A tryptophan flanked by aspartates marks the mostly helical surface of interest on this target, a RelE/ParE family toxin of a type II toxin-antitoxin system from Nitrobacteraceae. The binder is a nanobody. All structures here are computed, and every verdict on binding is a prediction drawn from a modeled interface, not a measurement.

Target sequence: MQLRYSRYVRSDLDTIWDTIAPHGVFTADAWLDKIEARFAQLLQFPYSAPIHSEIAANARALVVERWLVIYSVTSDSVDIIRVVDGARDLSRLDLPTD

Starting nanobody: QVKLEESGGGSVQTGGSLRLTCAASGRTDIIGITGWFRQAPGKEREFVSGIAKRLNFTGYADSVKGRFTISRDNAKNTVDLQMNSLKPEDTAIYYCAAGRRWDGEWEEEDFDYWGQGTQVTVSS

This is the structural model for those sequences.
Amino acid sequence: MQLRYSRYVRSDLDTIWDTIAPHGVFTADAWLDKIEARFAQLLQFPYSAPIHSEIAANARALVVERWLVIYSVTSDSVDIIRVVDGARDLSRLDLPTD
Amino acid sequence: QVKLEESGGGSVQTGGSLRLTCAASGRTDIIGITGWFRQAPGKEREFVSGIAKRLNFTGYADSVKGRFTISRDNAKNTVDLQMNSLKPEDTAIYYCAAGRRWDGEWEEEDFDYWGQGTQVTVSS
């Protein structure tokens, strides 16, 4: 079982970093480290977060404080799709095709 | 502070392979990006490949894509550059460099710590 990241995830994490960094660069880095640690937890417990079919078929969302880790599970991977602010309108979220 | 030590350089024939290793010591907890740069005689130093701690994101110069592979070993605090299908144009001093954070570009200004360099020579 391996982690895979969509093409949006780097930019999503940069956006989160930019939101936090005016209040402390080390705080911003610490939150990104915490979010990444939750990705590793999903490898052990891939079905631990509820299904959110309104986002996409077989999509799941893990809450990390203010943020949602949107992911899916295949036979050999946990695919991290997006990491977004939980207040965001998820119906307008760009998702990777295929 | 951070110290970087390159190893694995040497001479090979065209089409050969070499594996460079960058070993980091000291304050390795502050390293967020590691990169390889190279400088051929009479030329400016250029980016070869980089790896970010965040998501293990990697980057390659167009001239080395498909031939070079960068990887990181957290247990050993090393970053390796596997160089395959080497060409005479790859002859240069190769430098390991480290910085705190990748901001979407692999600029020399993003790298605060530099190794002393290791010579790679590819003969015809």

Numbering is sequential along each chain and follows no antibody scheme. Each candidate is built from and compared with the reference, the best design so far. The starting nanobody is the first reference, and the calculation cannot place it reliably on the target.

The first candidate is R101→N + G104→Q in the binder's CDR3, where neither old residue has known contacts. Predicted affinity is about the same, and the reference stands. Removing a positive charge and adding amide side chains still leaves the binding mode undefined.

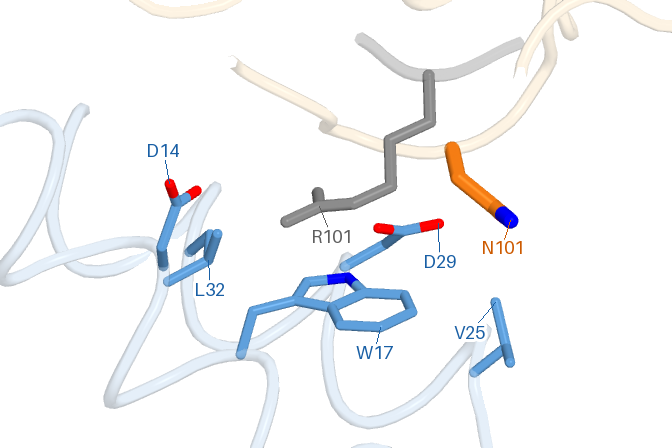
Binder R101→N near target D14, W17, V25, D29 and L32, with the old side chain in gray, the new one in orange and target residues in blue. Dashes in these pictures mark polar contacts in a single prediction; only those that persist from model to model count as bonds in the text.

L55→V + D103→N shortens a CDR2 leucine and neutralizes a CDR3 aspartate, again without known partners for either. The calculation disfavors the pair. No dependable pose emerges, so contacts cannot explain the loss.

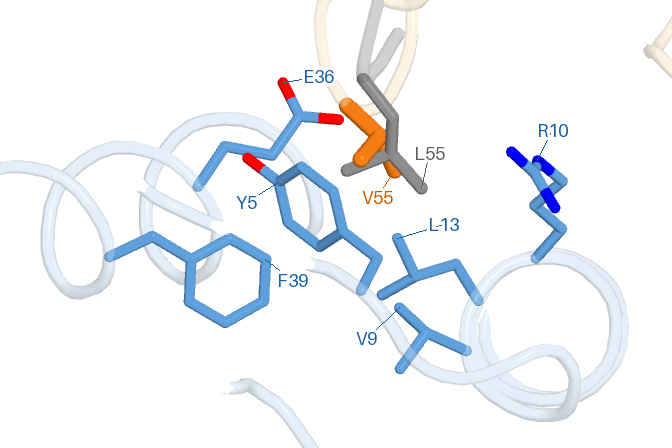
Binder L55→V with target Y5, V9, R10, L13, E36 and F39.

R54→E + L55→N + D103→A reverses a charge in CDR2 of the same unplaced binder, makes the neighboring leucine polar and trims the CDR3 aspartate. Predicted affinity is lower. The placement remains uncertain, and no single substitution can be blamed.

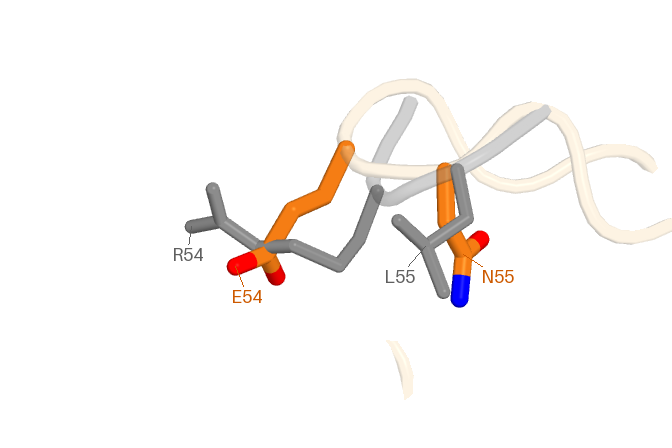
Binder L55→N and R54→E, with the old binder laid onto the candidate's pose.

R100→Y + W102→Y puts tyrosines at two CDR3 positions that have no established contacts. This candidate is strongly favored by the calculation and becomes the reference. The nanobody now docks in a defined way: its Y100 lies against target W17 and D29 and hydrogen-bonds to that aspartate, while its Y102 rests on target R10. Tyrosine offers a flat ring with a polar tip, which plausibly suits a surface of mixed aromatic and charged groups, though the gain belongs to the pair.

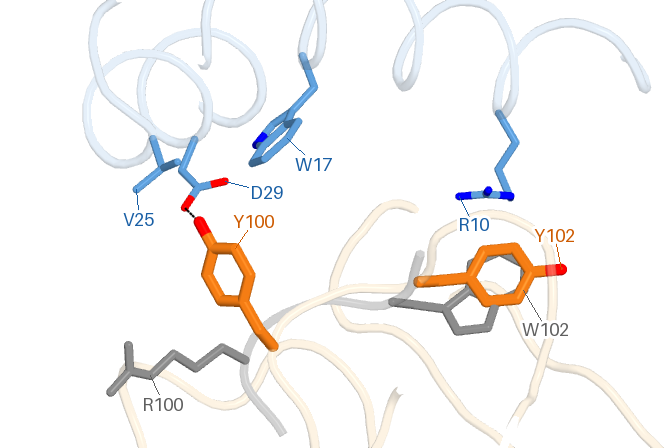
Binder R100→Y and W102→Y with target R10, W17, V25 and D29.

G32→R + L55→F + R101→K changes all three binder loops. In the reference, G32 of CDR1 has no lasting contact. L55 touches target Y5, R10, L13, E36 and F39, with a backbone hydrogen bond to E36, and R101 forms a salt bridge with target D14 while lying against W17. Predicted affinity is higher, and all three substitutions are carried forward.

The pose shifts. Binder R32 takes over the contacts with D14 and W17, and K101 simply touches D14. F55 keeps the backbone bond and settles among target L13, L32, I35, E36 and F39. Binder K53 and R54 now pair with target D29, at the expense of the R54 bridge to target E36 and the Y100 hydrogen bond, and the binder's own D29 meets target V25. Better matching of basic side chains to the target's acids is a likely contributor, but the three effects are not separated.

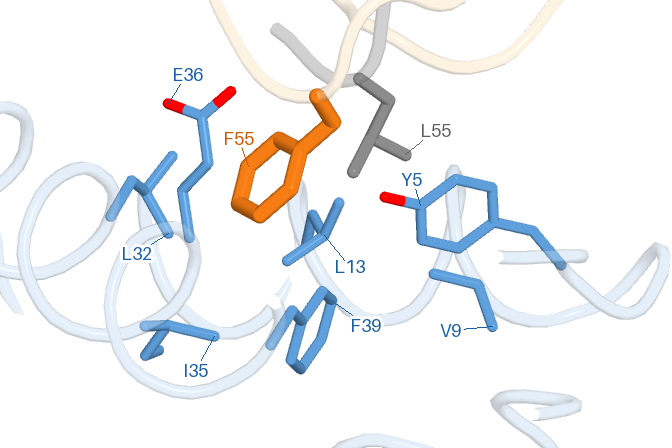
Binder L55→F with target Y5, V9, L13, L32, I35, E36 and F39.

In K53→E + Y102→Q + D103→Y, the outgoing lysine is bridged to target D29. Binder Y102 touches target R10, D14 and L32, binder D103 touches R10 and S11, and both hydrogen-bond to D14 through their backbones. The calculation strongly disfavors this set. Neither E53 nor Q102 holds a contact, Y103 only rests on D14, and binder R32 leaves target D14 and W17 for D29. Charge repulsion at position 53 and the loss of the ring at 102 could each be costly.

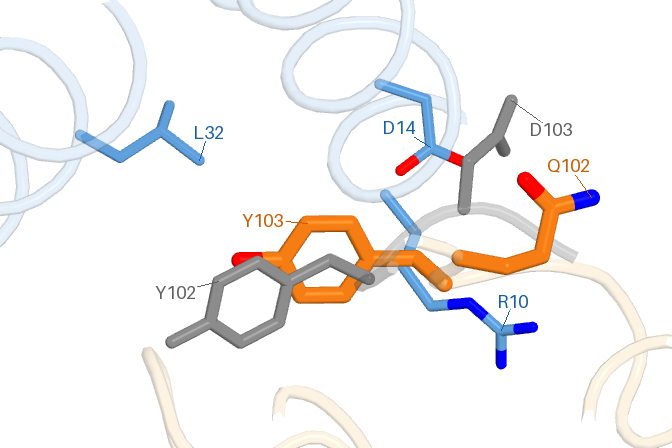
Binder D103→Y and Y102→Q with target R10, D14 and L32, the old binder laid onto the candidate's pose.

F55→Y + K101→Q adds a hydroxyl to the ring that sits among target L13, L32, I35, E36 and F39, and neutralizes the lysine next to target D14. Predicted affinity is far lower, and the nanobody can no longer be placed with confidence. A hydroxyl may be hard to bury in that largely nonpolar patch, although losing a positive charge beside an aspartate may also matter.

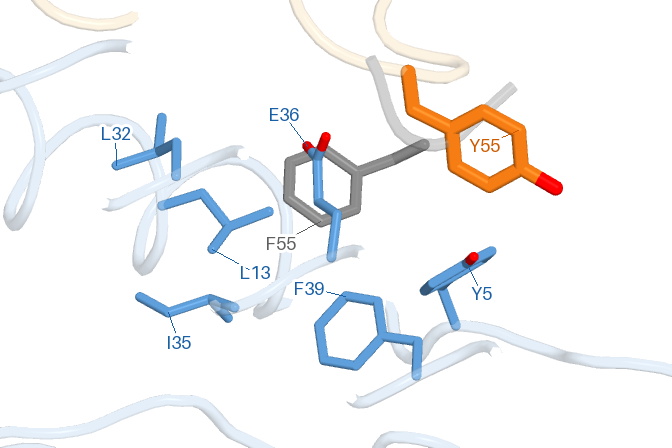
Binder F55→Y with target Y5, L13, L32, I35, E36 and F39.

I30→S + G104→T replaces a CDR1 isoleucine that only grazes target W17 and V25, and a CDR3 glycine whose backbone hydrogen-bonds to target R10. The calculation favors this candidate, which becomes the reference. S30 and T104 make the same contacts as their predecessors, so these do not explain the gain. Serine may suit a barely buried position, and threonine may stiffen the loop, but both ideas are conjecture.

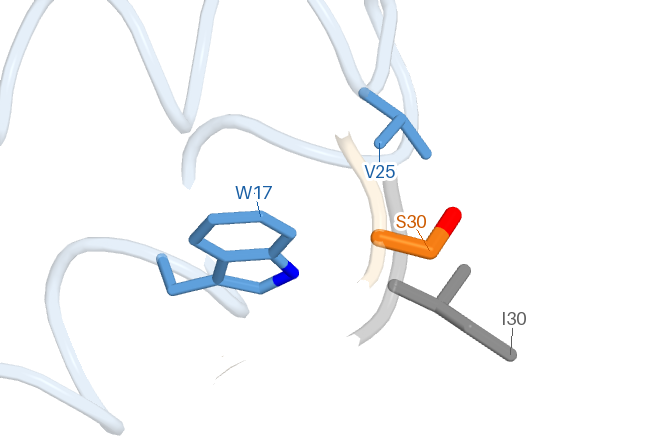
Binder I30→S with target W17 and V25.

Next is R54→H + Y102→W. Binder R54 forms salt bridges with target D29 and D33 and lies along L32 and D33, while binder Y102 touches target R10, D14 and L32. Predicted affinity is lower. H54 stays in the same place with hydrogen bonds instead of salt bridges. W102 touches R10, L13 and D14 and hydrogen-bonds to R10, but gives up L32 and the backbone bond to D14. Binder D103 also stops packing against target R10 and S11, and binder R32 loses a bridge to target D18. Weaker charge pairing, or a bulkier ring displacing its neighbor, may be responsible.

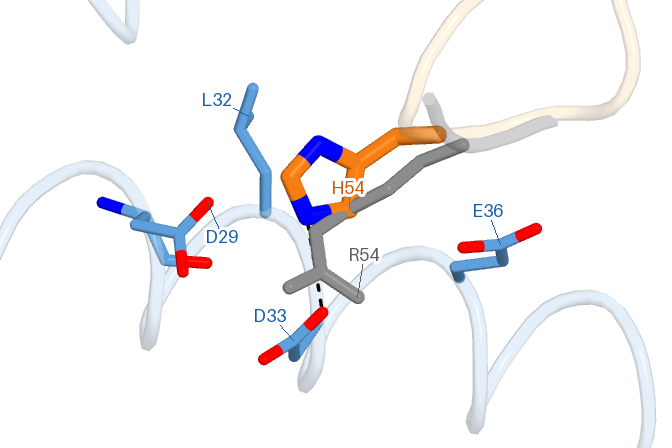
Binder R54→H with target D29, L32, D33 and E36.

R32→L + K53→N removes two positive charges from the binder. In the reference, R32 bridges target D14 and D18 and lies on W17, and K53 bridges target D29. The candidate is strongly disfavored by the calculation. In a shifted pose, the new leucine touches target W17 and D29, while N53 finds no steady partner. Contact with the tryptophan apparently cannot make up for the missing salt bridges.

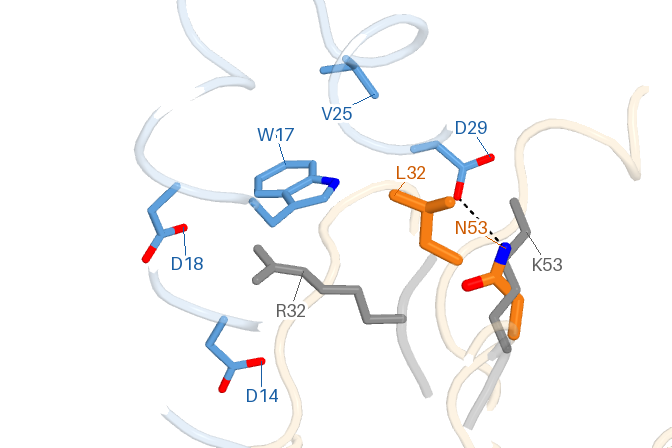
Binder R32→L and K53→N with target D14, W17, D18, V25 and D29.

D29→V + R32→Q alters the binder's CDR1 aspartate, which touches target V25, and the arginine that spans target D14, W17 and D18. Predicted affinity comes out lower. V29 makes no lasting contact, and Q32 stays on W17 while hydrogen-bonding to target D29. Binder Y102 and D103 both lose their packing against target R10. A neutral polar group seems an incomplete replacement for arginine here, though the valine may share the cost.

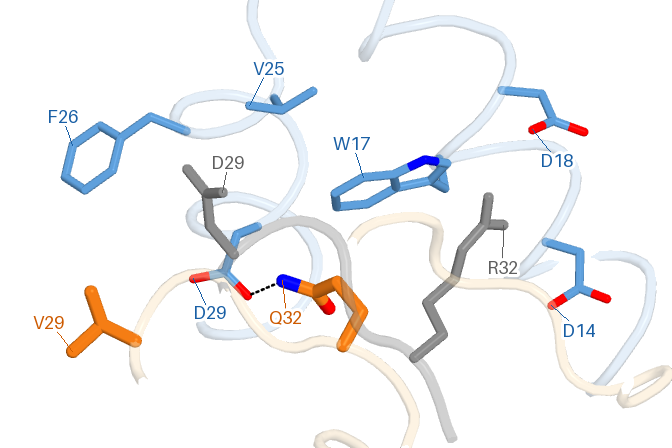
Binder R32→Q and D29→V with target D14, W17, D18, V25, F26 and D29.

D29→N + F55→I neutralizes that same binder aspartate beside target V25 and swaps the ring among target L13, L32, I35, E36 and F39 for a branched aliphatic chain. The calculation disfavors it by a wide margin, and no reliable pose remains. Isoleucine branches close to the backbone and may fit this spot poorly, but its effect is not separated from that of the asparagine.

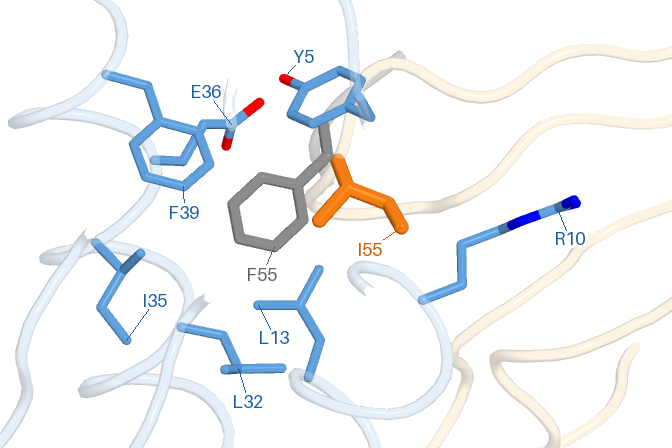
Binder F55→I, laid onto the reference pose, with target Y5, R10, L13, L32, I35, E36 and F39.

D29→S + F55→L changes the same two binder residues, one touching target V25 and the other filling the hydrophobic patch. Predicted affinity is essentially unchanged, so the reference is kept. S29 only brushes the target. L55 retains the backbone bond to target E36 and packs toward Y5, V9, R10 and L13, while binder R54 gains a salt bridge to E36. Leucine appears to find an alternative fit, which suggests that neither the phenylalanine nor the binder's D29 is indispensable.

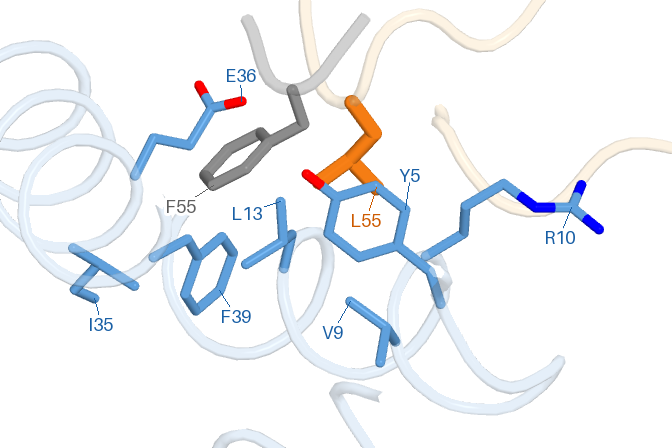
Binder F55→L with target Y5, V9, R10, L13, I35, E36 and F39.

R32→L + F55→L combines the same change in the hydrophobic patch with replacement of the arginine on target D14, W17 and D18. Predicted affinity is much lower. Binder L55 sits much as in the previous candidate, and binder L32 keeps only the contact with W17. Because F55→L is tolerated alongside D29→S, the loss of the arginine and its salt bridges is the likelier cause.

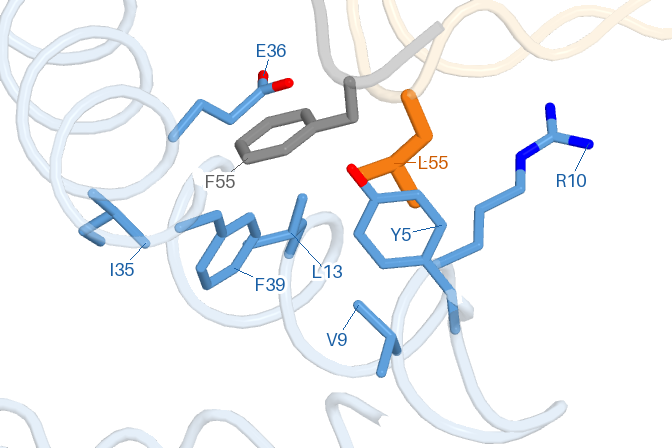
Binder F55→L beside target Y5, V9, R10, L13, I35, E36 and F39.

R54→N + F55→L + T104→S replaces the binder arginine bridged to target D29 and D33, the phenylalanine in the hydrophobic patch, and the threonine whose backbone bonds to target R10. The calculation has no clear preference, and the reference stays. The pose shifts: N54 hydrogen-bonds to target E36, L55 touches Y5, V9, R10, L13 and F39, and S104 keeps the backbone bond. Binder R32 trades target D14 and W17 for a salt bridge with target D29, which binder S30 also hydrogen-bonds, and binder R27 reaches target F26. These new contacts may offset the loss of R54.

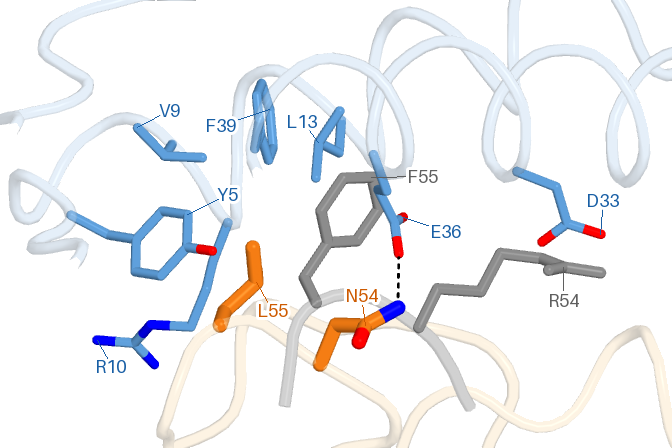
Binder F55→L and R54→N with target Y5, V9, R10, L13, D33, E36 and F39.

R32→L + F57→R removes the arginine on target D14, W17 and D18 and introduces one in CDR2, where binder F57 lies against target Y5, R10 and L13. This pair is strongly disfavored by the calculation, and the binding mode becomes uncertain. Besides the lost salt bridges, a positive charge next to target R10 and L13 is probably a poor substitute for a nonpolar ring.

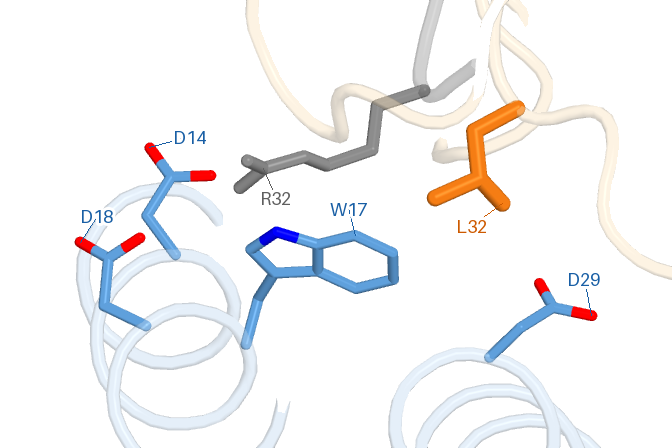
Binder R32→L with target D14, W17, D18 and D29.

The best design overall is the reference established by I30→S + G104→T. Relative to the start it carries I30→S + G32→R + L55→F + R100→Y + R101→K + W102→Y + G104→T. Its predicted affinity is far higher, and its interface is modeled with confidence.

Final nanobody: QVKLEESGGGSVQTGGSLRLTCAASGRTDSIRITGWFRQAPGKEREFVSGIAKRFNFTGYADSVKGRFTISRDNAKNTVDLQMNSLKPEDTAIYYCAAGYKYDTEWEEEDFDYWGQGTQVTVSS

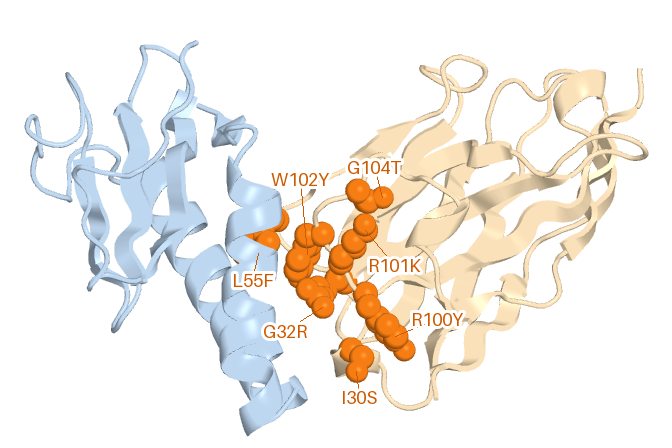
The whole final complex, with the target in pale blue, the binder in pale orange and side chains that differ from the start as orange spheres.

The predictions favor a binder that meets this target's acidic helices with positive charge. The best-supported choice is arginine at binder position 32, pairing with target D14 and D18 across W17. Every candidate that replaces it is disfavored, although each carries a second substitution. Lysine at 53, facing target D29, is favored with the same caveat. Binder R54 pairs with target D29 and D33 but can be replaced in a shifted pose, and framework R72 pairs with target E36.

For the hydrophobic patch around target L13 and F39, the predictions favor phenylalanine or leucine at binder position 55, with binder F57 covering target Y5, R10 and L13. In CDR3 they favor tyrosines at 100 and 102, which together first give a defined pose, even though Y100 is not among the final contacts. Binder residues 102 to 104 hold target D14 and R10 through backbone hydrogen bonds, and binder E105 adds a salt bridge to R10. Serine at 30 and threonine at 104 are favored as a pair.

The binder changes to avoid, all judged from combined substitutions, are a neutral residue at 32, a neutral or acidic one at 53, tyrosine or a β-branched side chain at 55, arginine at 57, and glutamine or tryptophan in place of Y102.